# Editing a nanobody against a PilZ domain-containing protein

A tryptophan sits in a strand of this PilZ domain-containing protein, next to a leucine and near a loop rich in arginines and aromatic residues. This is the site our nanobody addresses. All structures here are predictions, and every verdict on binding is calculated from them, not measured.

Target: MNRLRFLRSPSPAPRPRRFAYPVPWRVDRSAAPHLRLVNDGREPLSGVTVSVAGGSRLRVSGPSSVQPGEAVRASVSGRHPERDTVLVVRWFPPDGREYLWQISL

Starting nanobody: QVQLQESGGGLVQAGGSLRLSCAASGRTSSINEFGWFRKAPGKEREFVAAIEWSDGSTYYADSVKGRFAFSRDNAKNTVYLQMNSLKPEDTAVYYCVATTFVIAQLDTLLGWQYWGQGTQVTVSS

Here is the predicted structure of the unmutated complex.
């Protein structure tokens, strides 16, 4: 049984195609300046951490064990966070493997 | 803690074939995925292929699908990239990569923890 992974909605892309698994997170930007990473999947996610790669500052709040429908909040600040920021999300679903996902803002 | 050593690069005419090897040594028992990236002059590094170590599932960039085949030899801690029907556009330095993560975005660089030093592949027209 091979797993297909999809990161985002289909659209024409000038860049190389990417392979991804079904990521459970939805990024909710409606409460600016805060981002919410909502677990839209069906299973609890443990060991959840968010970190930043780049020059931006990151403040994170919320549970490290994120149930379906729950969220982790992240606030990114700096001069040009949308240009300088890759967030790295790490979690463990019930299968026990360590998952890694990158968000460009 | 993990060292990757590529071999098998070289010069080949368009339409030809090469087989790249990547030998892994060190603490290899935790590796979840191996992959290949390539870097051509004037271009960004691009994803070529990946193999999930546990079940042998393979993934390919669209530009190489059907021409390249990724395989493994568990006994030798070695992975192989068979490259057939080579084109001048395949000219690049090829890097073996490995990680302990399950990576959601195989084509991004940040998830790949270990990198070999690279092997040159040159395809003449």
């Amino acid at each position: 049984m091979n797993r297909l992974r999809f990161l985002r909605s289909p659209s024409p892309a000038p860049r190389p195609r990417r392979f991804a698994y079904p990521v459970p997170w939805r990024v909710d930007r409606s409460a600016a300046p805060h981002l919410r990473l909502v677990n839209d999947g069906r299973e609890p996610l443990s060991g959840v951490t968010v970190s930043v790669a780049g020059g931006s500052r990151l403040r994170v709040s919320g549970p490290s064990s994120v149930q379906p429908g729950e969220a982790v909040r992240a606030s990114v600040s700096g001069r040009h966070p949308e240009r300088d920021t890759v967030l790295v999300v790490r979690w463990f679903p019930p299968d026990g493997r360590e998952y890694l996902w990158q968000i460009s803002l | 803690q993990v060292q990757l050593q590529e071999s098998g690069g070289g010069l080949v005419q368009a339409g030809g074939s090469l087989r790249l090897s990547c030998a892994a040594s060190g603490r290899t028992s935790s590796i979840n995925e191996f992959g290949w990236f390539r870097k051509a002059p004037g271009k960004e590094r691009e994803f070529v292929a990946a193999i999930e170590w546990s079940d042998g599932s393979t993934y390919y960039a669209d530009s190489v699908k059907g021409r390249f085949a990724f395989s493994r030899d568990n006994a030798k801690n070695t992975v192989y990239l068979q490259m057939n029907s080579l084109k001048p556009e395949d000219t690049a330095v090829y890097y073996c990569v490995a990680t302990t993560f399950v990576i959601a975005q195989l084509d991004t660089l940040l998830g790949w923890q270990y990198w070999g030093q690279g092997t040159q592949v040159t395809v003449s027209s």

Numbering is sequential along each chain, not by an antibody scheme. Edits are always in the binder, and each mutant is compared with the working design, the best one so far.

At the start, CDR3 runs along the target strand, with binder V102 and A104 making backbone hydrogen bonds to target E98 and L100. Binder F47 and Y59 lie against target F19, and binder E52 forms a salt bridge with target R97.

## I to G at position 103, Q to R at 105, D to S at 107

Predicted affinity falls sharply with these CDR3 edits. Binder Q105 had hydrogen-bonded to the backbone of target Q102, while I103 and D107 only grazed the target. The mutant has no reliable placement. Glycine may loosen the strand pairing, but the edits cannot be separated.

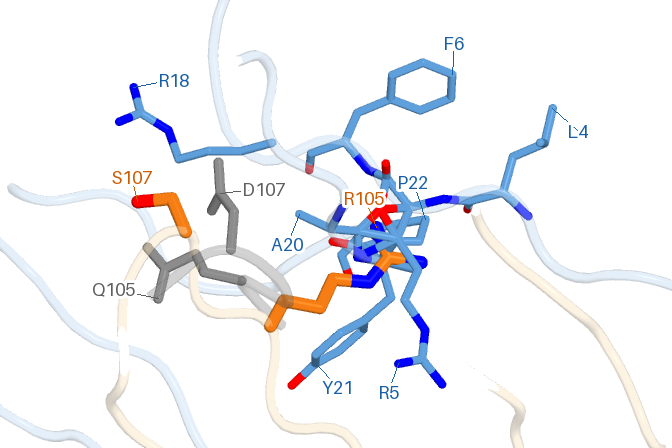
The edits at 105 and 107, overlaid on the earlier pose near target R18 and Y21, with old side chains gray, new ones orange and target residues blue. The close-ups each come from a single predicted structure, whose polar contacts are dashed; the text counts only contacts that most of the models share.

## A to L at position 104, D to F at 107

This CDR3 pair is predicted to stabilize the complex greatly and becomes the working design. Binder A104 touched target Y21 and W101. In a shifted pose, leucine keeps those contacts and the backbone bond, and also reaches target W91 and Y99. Binder F107 finds no lasting partner, so better filling of the aromatic pocket is the likelier explanation.

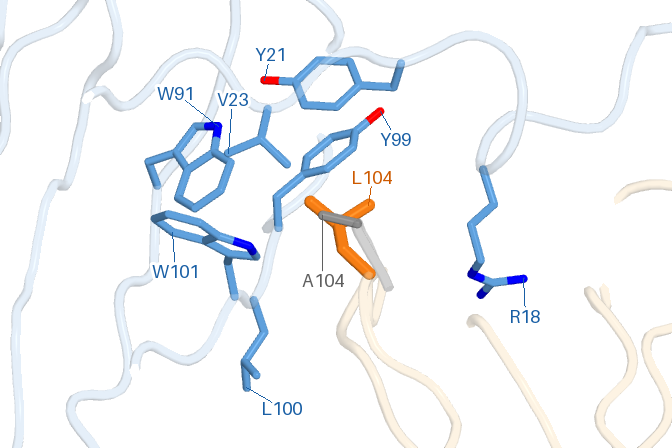
A to L at position 104, among target Y21, W91, Y99 and W101.

## V to I at position 102, I to V at 103

The mutant is far inferior by the score. Binder I102 keeps valine's contacts with target R97 and Y99 and its backbone bonds. The pose shifts, and position 103 trades a backbone hydrogen bond to target R18 for a light touch on target L100. That seems too little to explain so large a drop.

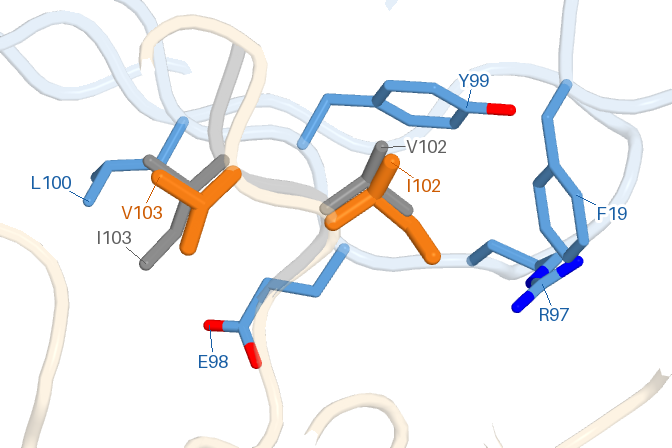
The edits at 102 and 103 beside target R97 to L100, with the old binder overlaid on the new pose.

## E to I at position 52, I to L at 103, L to V at 104

Predicted affinity increases, and all three edits carry forward. In CDR2, position 52 gives up its salt bridge, by now with target R17. Binder L103 rests against target L100, and V104 contacts target V23 and W101 while keeping its backbone bond.

The pose moves and several contacts disappear, including binder T108 against target Q102. Valine's preference for strands may help, but the contacts do not clearly explain the gain.

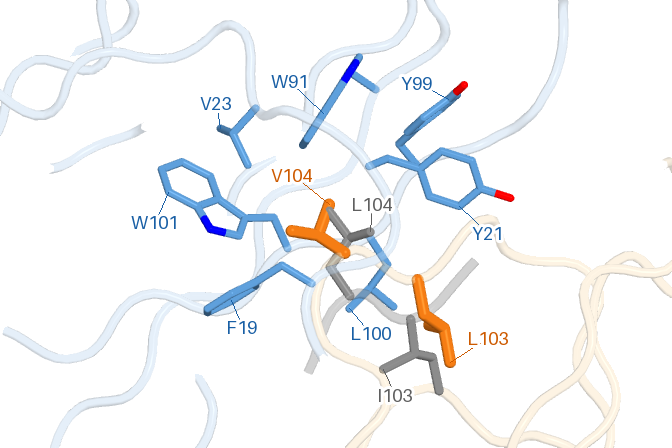
The edits at 103 and 104 near target V23, L100 and W101.

## V to T at position 104, G to N at 111

The model rates this mutant much less likely to bind and cannot place it with confidence. Threonine has valine's shape but would bring a hydroxyl to hydrophobic target V23 and W101. Asparagine also adds bulk where binder G111 skimmed target L100, so either edit could be responsible.

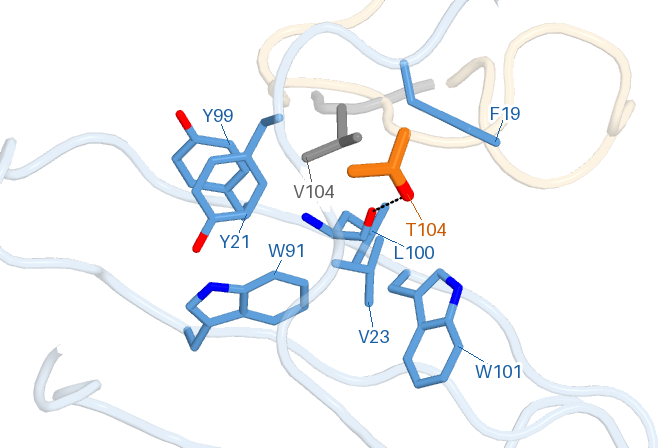
V to T at position 104, near target V23 and W101.

## L to Y at position 103, Q to E at 105

Predicted affinity decreases steeply, and no dependable pose emerges. Tyrosine may be too large for the spot against target L100. Glutamate lacks the amide donor that binder Q105 could offer the backbone of target Q102.

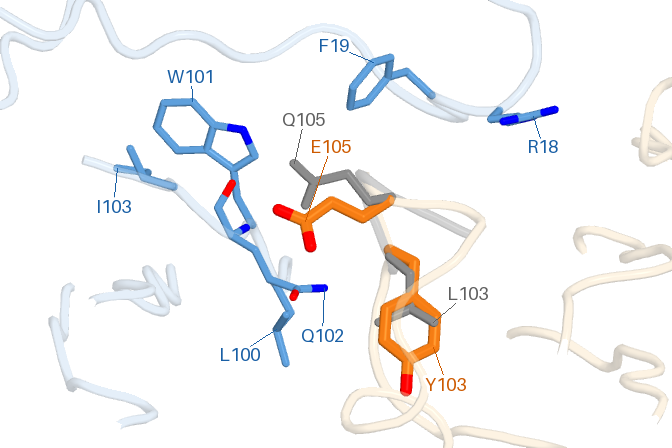
The edits at 103 and 105, overlaid on the earlier pose near target L100 and Q102.

## F to Y at position 34, F to S at 101, V to R at 102

These edits are predicted to destabilize the complex severely. Position 34 in CDR1 has no steady contact either way. Binder S101 hydrogen-bonds to target E98 but loses the ring's contact with target R90. Binder R102 keeps the backbone bonds in a shifted pose, yet sits near positive target R97 without a salt bridge. Both lost packing and repulsion could contribute.

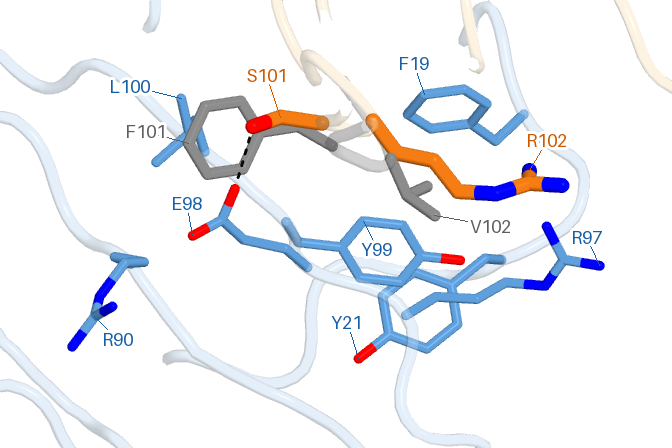
The edits at 101 and 102 beside target R90, R97 and E98.

## F to V at position 101, L to T at 110

By the score, this pair is much inferior. Binder V101 still meets target E98 and L100 but no longer reaches target R90. Binder T110 adds a hydrogen bond to target Q102 as the pose shifts. That bond apparently cannot make up for shrinking two hydrophobic side chains.

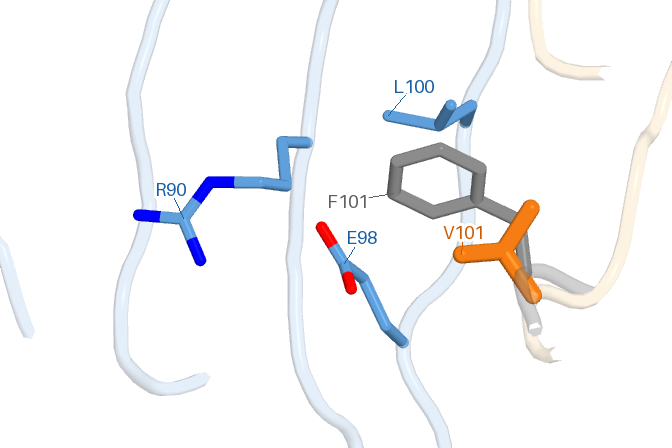
F to V at position 101, with target R90, E98 and L100.

## T to S at position 100, V to R at 102, F to D at 107

Predicted affinity rises, and this becomes the working design. Position 100 makes no steady contact before or after. Binder R102 is again near target R97, but now forms a salt bridge with target D95, hydrogen-bonds to target Y99 and touches target Y21. The restored binder D107 pairs with target R17, and the shifted pose brings E33 of CDR1 onto target Y21.

Arginine at 102 has now appeared in both a loss and a gain. Its value probably depends on its neighbors, including F101, and on reaching an acidic partner.

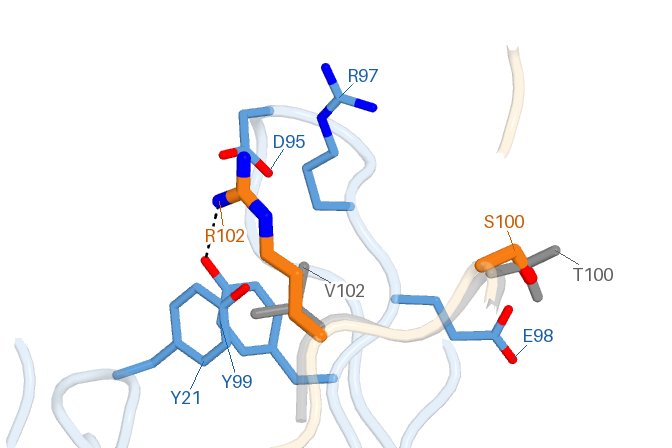
The edits at 100 and 102, with target Y21, D95, R97 and Y99.

## Y to E at position 59, L to M at 103, T to H at 108

Predicted affinity drops a long way, with no trustworthy pose. The edits replace the binder's Y59 ring on target A20, L103 on target L100, and T108, which again hydrogen-bonds to target Q102. Any of the three could matter.

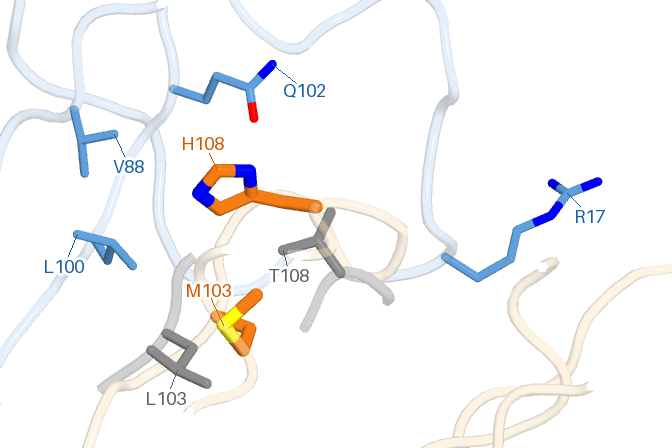
The edits at 103 and 108 near target L100 and Q102.

## L to F at position 103, V to M at 104, D to W at 107

This mutant is far less likely to bind, by the model, and its placement is uncertain. Binder V104 had nestled among target F19, V23, L100 and W101, bonding to the backbones of target A20 and L100. Larger residues may disturb that fit, and tryptophan cannot keep the salt bridge to target R17.

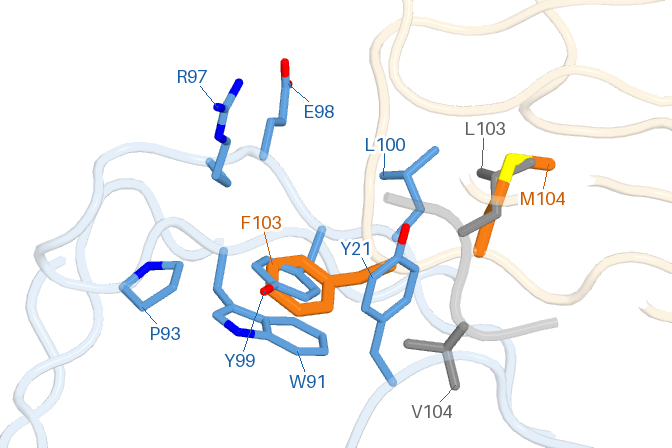
The edits at 103 and 104, overlaid on the earlier pose near target Y21, W91 and L100.

## L to V at position 106, T to N at 108

Modest as they look, these edits are predicted to destabilize the complex greatly, leaving no credible pose. Valine may fall short of target A20, which binder L106 touched. Asparagine may not reproduce threonine's hydrogen-bond geometry with target Q102.

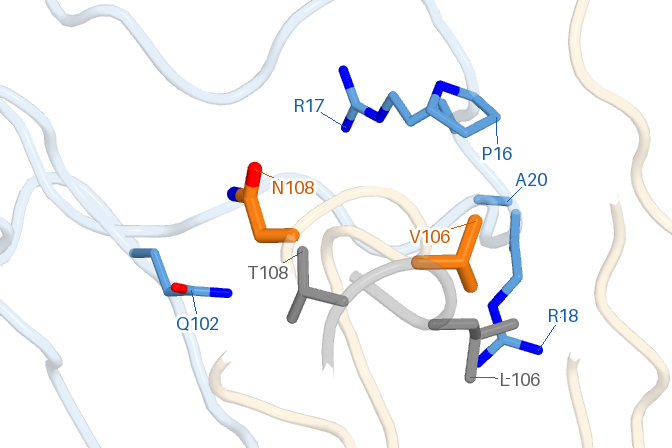
The edits at 106 and 108 near target A20 and Q102.

## I to K at position 52, R to Q at 102, V to M at 104

Predicted affinity falls heavily. Binder I52 had come to rest on target Y21, and lysine loses that contact. Binder Q102 loses the salt bridge to target D95. Binder M104 reaches target Y21 and Y99 but gives up target F19 and the backbone bond to A20. Binder E33 also leaves target Y21, suggesting a weaker hold on that loop.

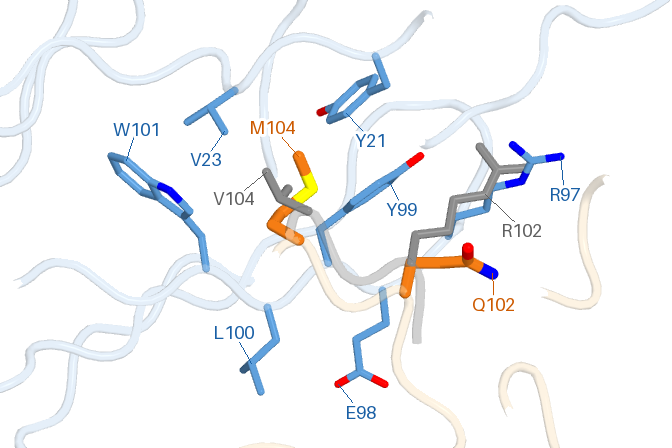
The edits at 102 and 104 among target Y21, R97, Y99 and W101.

## Y to H at position 59, R to L at 102

The result is far inferior by the score. Binder H59 touches target P16 and R17 instead of A20. Binder L102 keeps the backbone pairing but loses the bonds to target D95 and Y99, and E33 again leaves target Y21. Removing the like charge near target R97 does not appear to compensate.

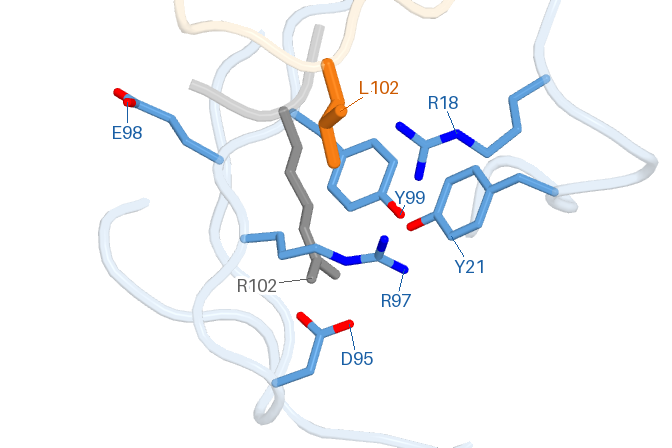
R to L at position 102, beside target D95, R97 and Y99.

## F to A at position 101, R to V at 102, D to E at 107

Predicted affinity decreases markedly. Binder A101 still touches target E98 and L100, though with less surface to offer. The salt bridges to target D95 and R17 both vanish in the shifted pose, even though glutamate keeps the charge at 107. Geometry seems to count as well as charge.

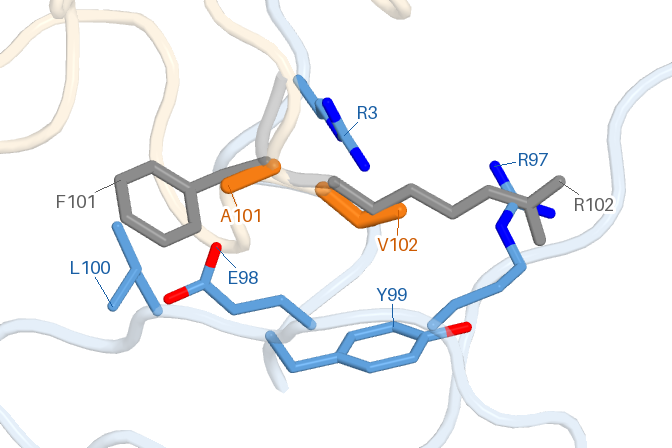
The edits at 101 and 102 beside target R97 to L100, with the old binder overlaid on the new pose.

## L to Y at position 103, L to Y at 106, L to V at 110

The model finds binding much less likely and settles on no clear pose. The leucines had contacted target L100, A20, and V88 with Q102, respectively. The rings may crowd the first two spots, while valine may underfill the third.

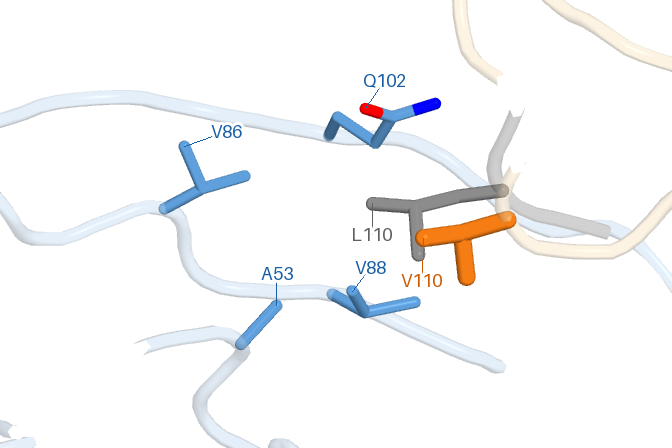
L to V at position 110, overlaid on the earlier pose near target V88 and Q102.

## F to S at position 101, V to W at 104

This pair is predicted to destabilize the complex badly, and the pose is unresolved. Serine removes the ring lying over target E98 and L100. Tryptophan probably overfills the pocket beside target W101, which has accepted alanine, leucine and valine.

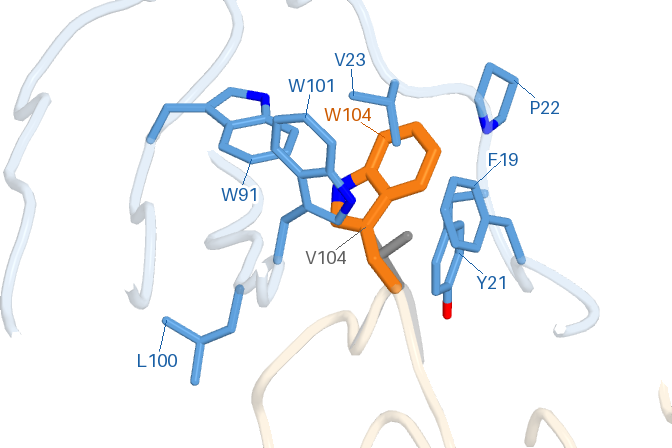
V to W at position 104, overlaid on the earlier pose near target F19, V23 and W101.

## The best design and what the target wants

The best design is the mutant that introduced S100 and R102 together. It is far superior to the start by the score, and its modelled interface is confident. It carries I52, S100, R102, L103 and V104, with position 107 back at aspartate.

Final nanobody: QVQLQESGGGLVQAGGSLRLSCAASGRTSSINEFGWFRKAPGKEREFVAAIIWSDGSTYYADSVKGRFAFSRDNAKNTVYLQMNSLKPEDTAVYYCVATSFRLVQLDTLLGWQYWGQGTQVTVSS

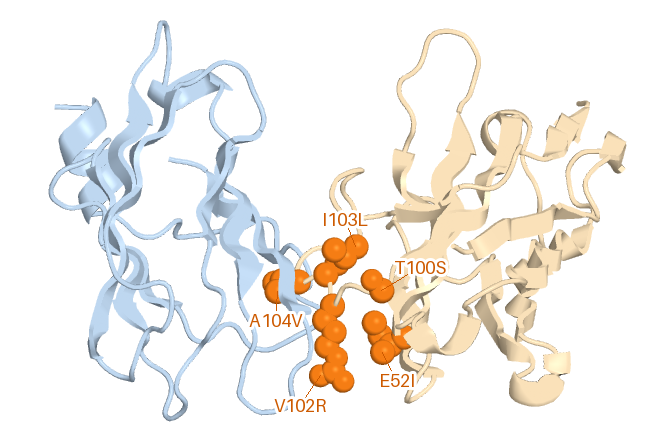
The final complex, with the target pale blue, the binder pale orange and side chains that differ from the start as orange spheres.

Every mutant combines edits, so the preference at any one position is an inference. The predictions favor a CDR3 that pairs its backbone with target E98 and L100 through binder positions 102 and 104. Position 104 suits valine or leucine beside target W101, with phenylalanine at 101 and leucine at 103 covering target L100. Leucines at 106 and 110 meet target A20 and V88.

Around that core, the predictions favor binder R102 where it can reach target D95, and binder D107 opposite target R17. Binder Q105 and T108 hydrogen-bond to target Q102, while binder E33, I52 and Y59 hold target A20 and Y21.

By the same predictions, avoid shrinking binder F101 or L110, putting glycine or an aromatic ring at 103, and putting threonine, methionine or tryptophan at 104. Each appears only in mutants with much lower predicted affinity.